# Antibody substitutions at the surface of a DUF2190 family protein

Target, a DUF2190 family protein or one domain of it: MNNTHIVNPCGKAEFAAANAAYTNVAASAGTWNKGPDAVLVWATTNAYIEVGDSPTATSASTPIPANTIVLFKVPPGVTDTWSVSAIQIAANGTVYAKPINQG

Starting antibody Fv, heavy and light variable domains: VH: QVQLQESGPGLVKPSETLSLTCTVSGYSISKRNWWGWIRQPPGKGLEWIGSINHKGITLYNPSLKTRVTISVDTSKNQFSLKLSSVTAADTAVYYCARAPDPDPDTFRDHRFAFGIWGQGTMVTVSS VL: QSALTQPPSASGSPGQSVTISCTGTSSDLSENNNVSWYQQHPGKAPKLMIYEDSERPSGVPDRFSGSKSGNTASLTVSGLQAEDEADYYCSSPLDPDTLVFGGGTKLTVL

Predicted complex (target, then binder):
């Protein structure tokens, strides 16, 4: 089995899943300490996603399709807390994110 | 008390570069926020020129994009506008402005709502 | 041309309510596009009155209210006062990276 297809969700309460409603106003889900190397991201509509320290999603950020889990790497330069920022492409939605370890 | 003050030449010759600076007091420009430039030709409406945030990410009005540069100088707590190749159509009052603080729970980024404005500076493009 | 259309003028008598409209040029102002409203007195900088369709910044009287339905946003000024005489602009993003303003409405208090 290839470990890149099996995720290891972070079980500590501090790494609980988070969500945020986005519009044409960007919103961030979660405030997590460093530790996890990746994050599962899912959005209810097509959205631009950015992961990192004080992220600011724009149209230059990574687009993801609606209702599709996408795996993002947590940038290795995070020194404090990190989040997942989302902004709509065309429609309001909710982003869900869960920190994981890929190993 | 956050305050914004525009400064720069009031007269610019055609084809030259319009250069303005906004000095921010009462708030660190390196804190999470968006800063904008908006202009208003005499007797006309408002036009958004562009914005910059604390991470140096810029957004520009597509109609001006090829001529606009917005930048930040954190050591002076200032942000600036450069508009190249000006014509008489660029004659306007130029405002700098600050978006509201992000929502602390969701960090809602109100990049396009401007809650604090400078007093404005008139720039005339004329020979 | 502006993608947001406002009437060039509006008027009302003291104590009355006046509604200023802001309409997108197609479906630009769907439920997905947040609208802000600005008040501008002559010679002064604009002042943010409403953001996110209906939210009032601190210091804005509750007689200023915003709403949005379909492709039209509305600013309602109730209990009209002389100092409400000003230009009013709506604004909304066209996309995540681009802001536009409406053409403005001159409100006259009769």

The site comprised three stretches of strand and loop on the target: N19–S28, Y48–S61 and I87–N92. Antibody residues are labelled heavy or light and numbered sequentially along each chain; unlabelled residues belong to the target. All structures and binding outcomes here came from computation, not measurement.

## The light chain and heavy CDR-H3 along T23–S28

The first candidate carried light N33→S and light N34→T. Light N33 only grazed N24, while light N34 hydrogen-bonded to T23 and packed against V25. The candidate ranked better than the start and became the running best. The serine stayed peripheral, but the threonine hydrogen-bonded to N24 while retaining V25, which heavy H110 now also touched. A compact side chain offering both a hydroxyl and a methyl may suit this partly polar loop.

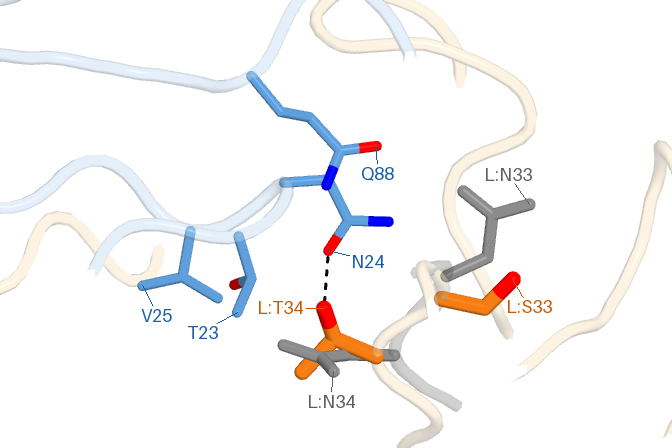
Light N34→T and N33→S near T23, N24 and V25, with old side chains gray, new ones orange and target residues blue. These views use one predicted model apiece and draw its polar contacts as dashes; the description keeps to bonds found in a majority of the models.

Light S33→A and light T34→Y revisited those positions, replacing the glancing serine and the threonine bonded to N24. The modelled interface deteriorated sharply. Tyrosine packed on T23 and V25 but bonded to N24 only through its backbone, and light N32 lost its bond to Q88. The ring may have been too bulky, though the alanine was not tested separately.

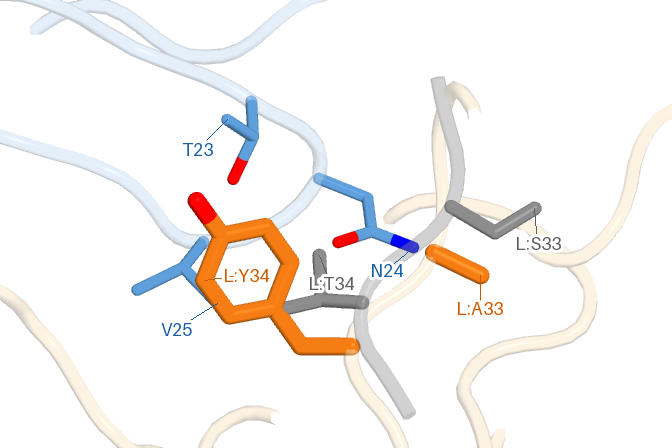
Light T34→Y and S33→A beside T23, N24 and V25.

Heavy F107→L, heavy A113→D and light D95→N came next. The phenylalanine had skimmed A26–S28 and T31, and the other two had no steady target contact. Together they were predicted to stabilize the complex, and all were carried forward. The leucine packed on S28 and formed a backbone-to-backbone hydrogen bond with it, perhaps because a smaller side chain let the loop approach the strand. Heavy D113 stayed clear of the target, and light N95 just brushed S59.

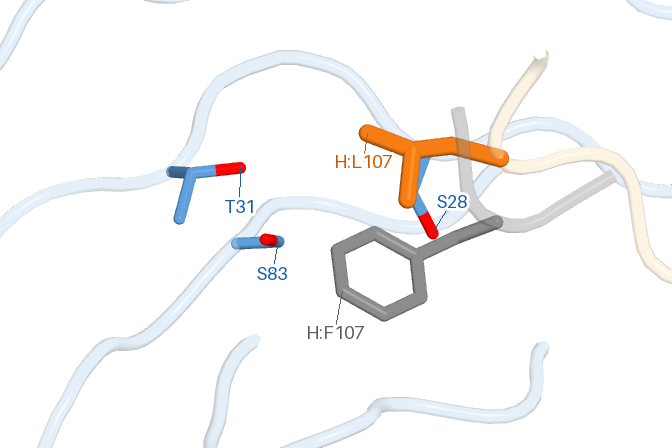
Heavy F107→L with S28, T31 and S83.

Heavy L107→M, light N32→D and light T34→S altered the contacts with S28, Q88/A91/N92 and T23–V25, respectively. This candidate ranked far worse, and no reliable binding arrangement emerged. Aspartate lacks asparagine's hydrogen-bond donor and serine lacks threonine's methyl, but neither loss could be singled out.

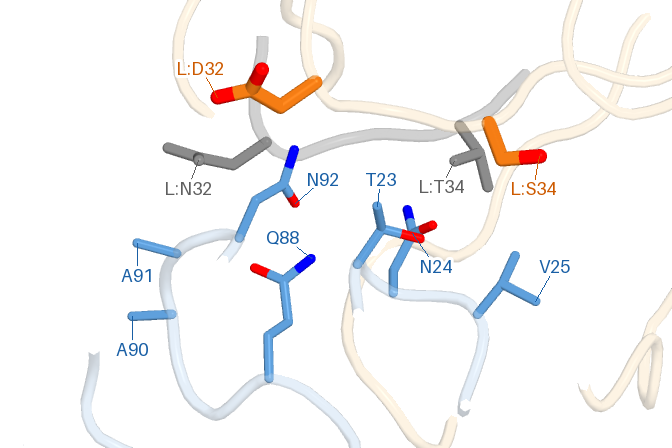
Light N32→D and T34→S with T23–V25, Q88 and A90–N92.

Within CDR-H3, heavy L107→Y, D109→S and H110→P replaced residues resting on S28, A26 and V25, the first two also bonded backbone to backbone. The combination was predicted to destabilize the complex greatly. Both backbone bonds survived, but the tyrosine no longer packed on S28, the proline left V25, and heavy R111 lost its bond to A57. Proline's constrained backbone may have reshaped the loop.

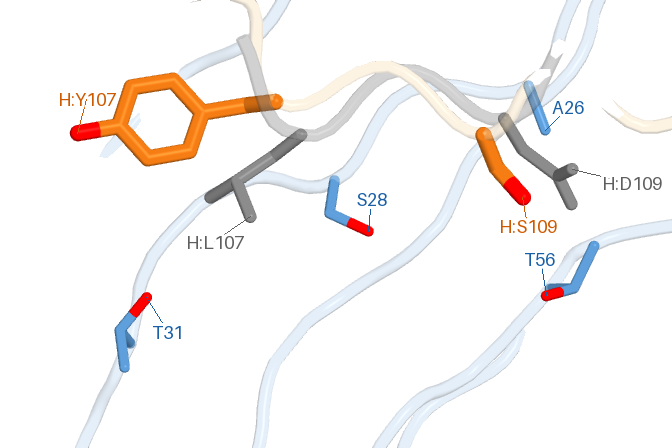
Heavy L107→Y and D109→S near A26, S28 and T31.

## The E50–S59 stretch and neighbouring contacts

Heavy I57→R was paired with light T34→N. The isoleucine had packed on T56, and the threonine had lain along T23–V25. The pair ranked worse, although arginine formed a salt bridge with E50 and hydrogen bonds to T58 and the T56 backbone. The asparagine bonded to T23 and N24 but gave up the threonine's packing, and heavy W34 left T56. Those losses plausibly outweighed the new charge pair.

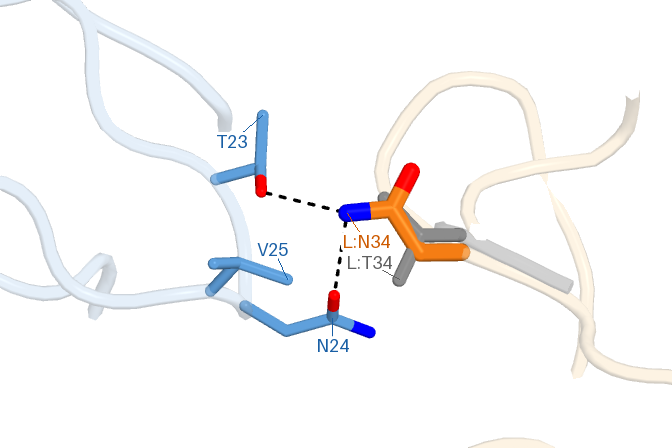
Light T34→N against T23, N24 and V25.

Another candidate combined heavy D109→Y, light P93→Q and light P96→L. The aspartate had contacted A26, and both prolines had packed on N24, with light P96 also reaching I87. The modelled interface deteriorated. Tyrosine extended to T56, leucine reached Y48 and Q88, and glutamine bonded to N24. However, heavy K55 traded its bonds to the D53 and S54 backbone for a salt bridge with E50, and heavy W34 slipped off T56. Removing the prolines may also have loosened CDR-L3.

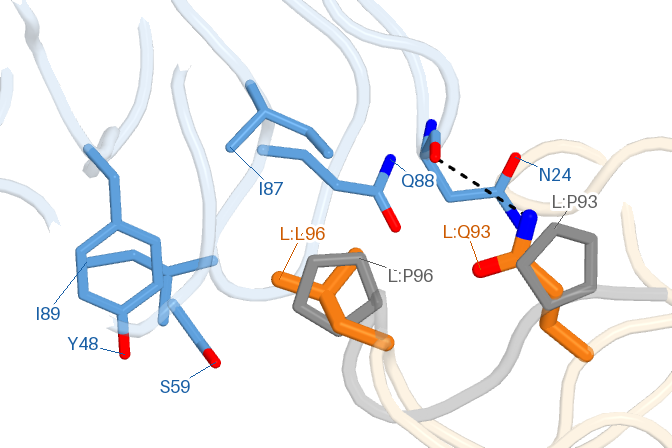
Light P96→L and P93→Q among N24, Y48, I87 and Q88.

Heavy K55→G, heavy H110→G and light N32→R changed the lysine bonded to D53 and S54, the histidine on V25 and the asparagine at Q88, A91 and N92. The ranking fell a long way, and the model could not place the antibody with confidence. The glycines removed contacting side chains and probably added flexibility, while arginine may have crowded N92.

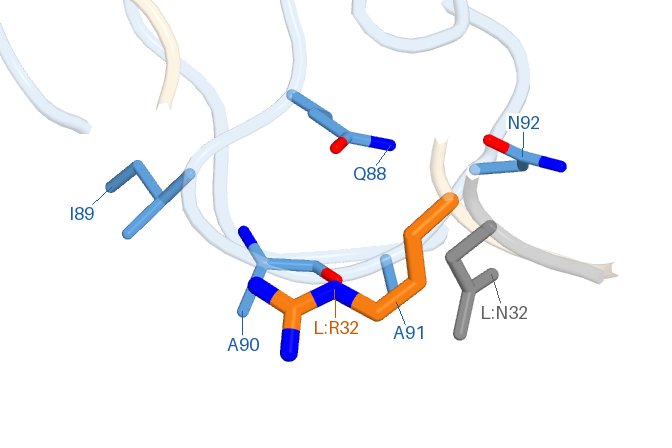
Light N32→R, laid onto the earlier design's pose, near Q88 and A90–N92.

Heavy K55→V, D109→I and H110→A put hydrophobic residues at the contacts with D53/S54, A26 and V25. A large destabilization was predicted, with the binding geometry left uncertain. Valine cannot donate lysine's side-chain hydrogen bonds, and alanine offers V25 little surface, so either could have contributed.

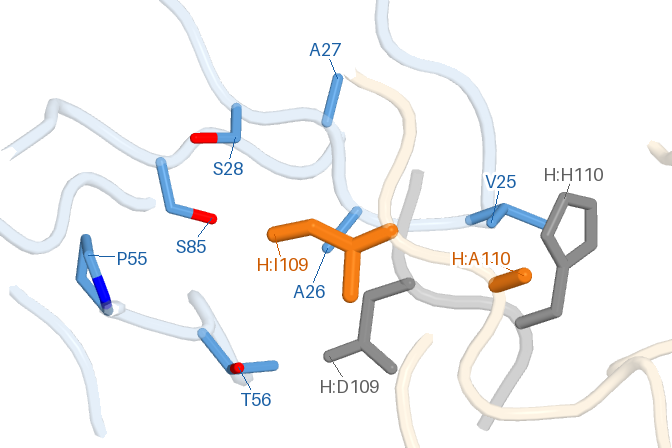
Heavy D109→I and H110→A near V25–S28 and T56.

Heavy R32→E, light T34→H and light D97→F followed. The arginine lay loosely by S54, the threonine held T23–V25, and the aspartate packed on T58 and bonded to the side chain and backbone of S59. The candidate ranked much worse and had no dependable pose. Phenylalanine cannot accept those bonds from S59, a possible cause alongside the charge reversal and the ring at light 34.

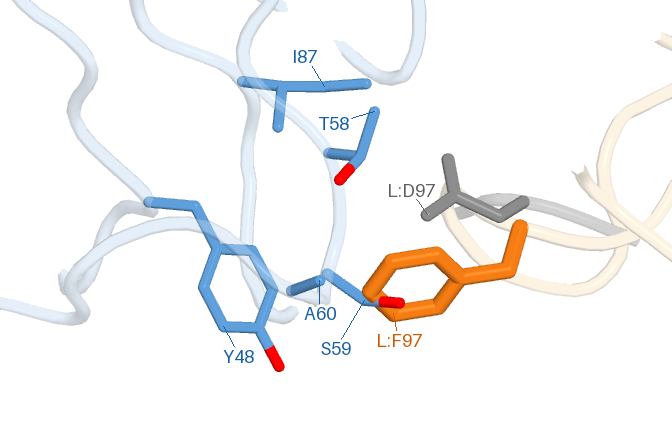
Light D97→F, laid onto the earlier design's pose, beside T58, S59 and A60.

Heavy W34→I, heavy L59→M and light E31→L involved the packing on T56, the packing on T58 and a backbone bond to N92, respectively. The modelled interface deteriorated so severely that no placement could be trusted. Isoleucine may not cover T56 as the broad indole did, but the cause remained unresolved.

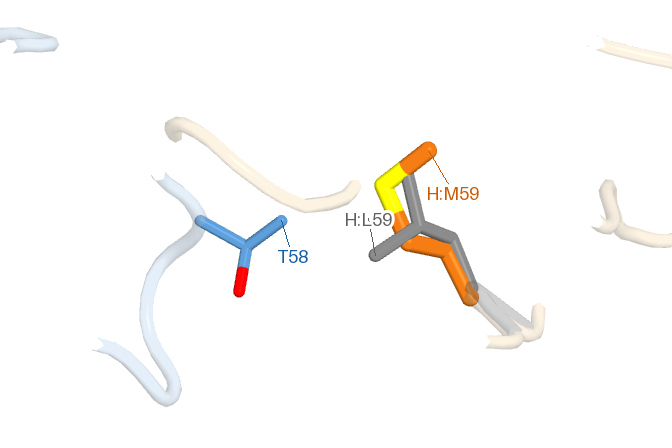
Heavy L59→M, laid onto the earlier design's pose, next to T58.

In heavy I57→K, D109→N and F112→H, the outgoing isoleucine had touched T56, the aspartate A26, and the phenylalanine nothing steadily. This set ranked better and became the running best. Lysine formed a salt bridge with E50, bonded to the T56 backbone and packed on T58. Asparagine kept the backbone bond to A26, and the histidine remained out of contact. Elsewhere, light S92 gained a bond to N24 and heavy L107 reached A20. Pairing with E50 probably helped; unlike the earlier arginine, this lysine came with light T34 intact.

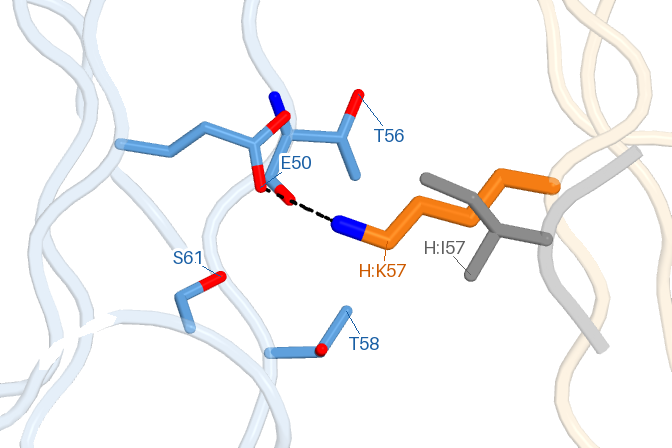
Heavy I57→K with E50, T56, T58 and S61.

Heavy W34→R, heavy L107→Y and light N32→F replaced residues contacting T56, A20/S28 and Q88/A91/N92, respectively. They were predicted to destabilize the complex substantially, and no credible pose was found. Phenylalanine lacks the amide that could bond to the N92 backbone, although the other substitutions may have mattered as much.

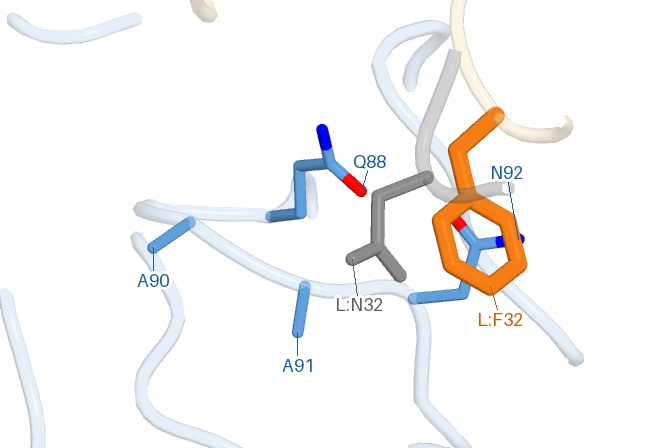
Light N32→F beside Q88, A90, A91 and N92.

## Around N24 and T58

Heavy K57→Y and light P93→N exchanged the lysine paired with E50 and the proline against N24. The result ranked far worse. Asparagine preserved the N24 contacts, whereas tyrosine packed on T58 and A60 without the salt bridge or the T56 bond. Heavy L59, L107 and R111 also lost contacts. The change at heavy 57 seemed the likelier cause, though it was not isolated.

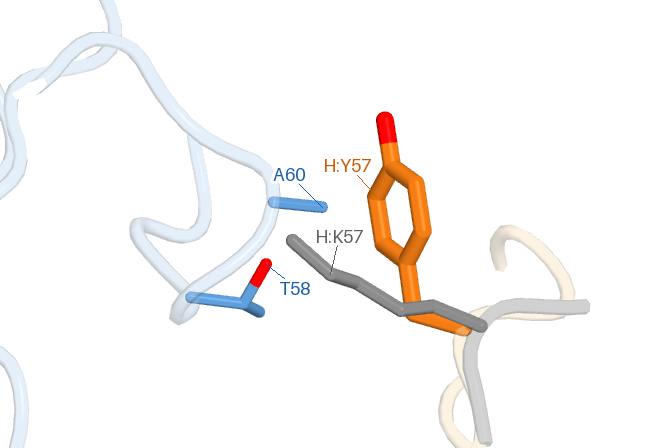
Heavy K57→Y near T58 and A60, with the old binder laid onto the new pose.

Light S92→R, P93→A and P96→I changed a serine bonded to N24 and the two prolines packed around it, one also touching I87. The modelled interface deteriorated greatly, leaving the antibody's position unclear. A long arginine and a less rigid loop may have fitted poorly around N24.

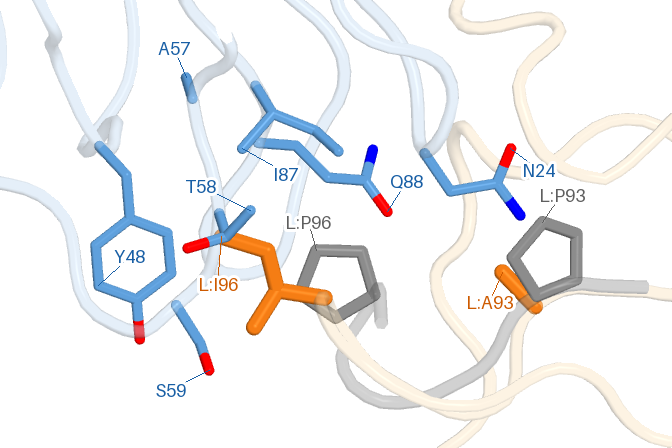
Light P96→I and P93→A, laid onto the earlier design's pose, near N24, Y48 and I87.

## The complex as a whole

The best design overall carried heavy I57→K, F107→L, D109→N, F112→H and A113→D, with light N33→S, N34→T and D95→N. It ranked far better than the start, and its interface was predicted with confidence.

Final sequence: VH: QVQLQESGPGLVKPSETLSLTCTVSGYSISKRNWWGWIRQPPGKGLEWIGSINHKGKTLYNPSLKTRVTISVDTSKNQFSLKLSSVTAADTAVYYCARAPDPDPDTLRNHRHDFGIWGQGTMVTVSS VL: QSALTQPPSASGSPGQSVTISCTGTSSDLSENSTVSWYQQHPGKAPKLMIYEDSERPSGVPDRFSGSKSGNTASLTVSGLQAEDEADYYCSSPLNPDTLVFGGGTKLTVL

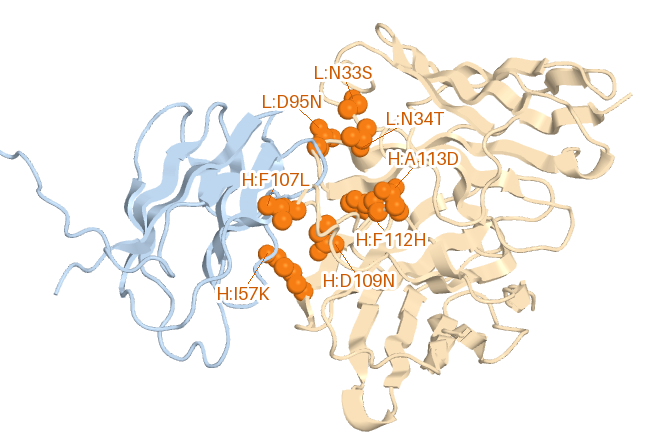
The final complex, with the target pale blue, the binder pale orange and side chains differing from the start as orange spheres.

## What the target favors

Because substitutions came in groups, preferences at single positions remain inferences. Along A20–S28, the predictions favor backbone pairing from heavy 107 and 109, with leucine and asparagine there, and heavy H110 against V25. Around N24 they favor small hydroxyl side chains at light 34 and 92, especially threonine at 34, and prolines at light 93 and 96.

The E50–S59 stretch appears to suit a positive charge at heavy 57 facing E50, a donor at heavy 55 for the D53 backbone, heavy W34 and L59 packed on T56 and T58, and an acceptor at light 97 for S59. Near N92, the neutral amide of light N32 is favored.

The predictions argue against rings at light 34, tyrosine at heavy 57 or 107, and replacing heavy H110 or light N32. Extra contacts from larger side chains were not enough when established packing and hydrogen bonds were lost elsewhere.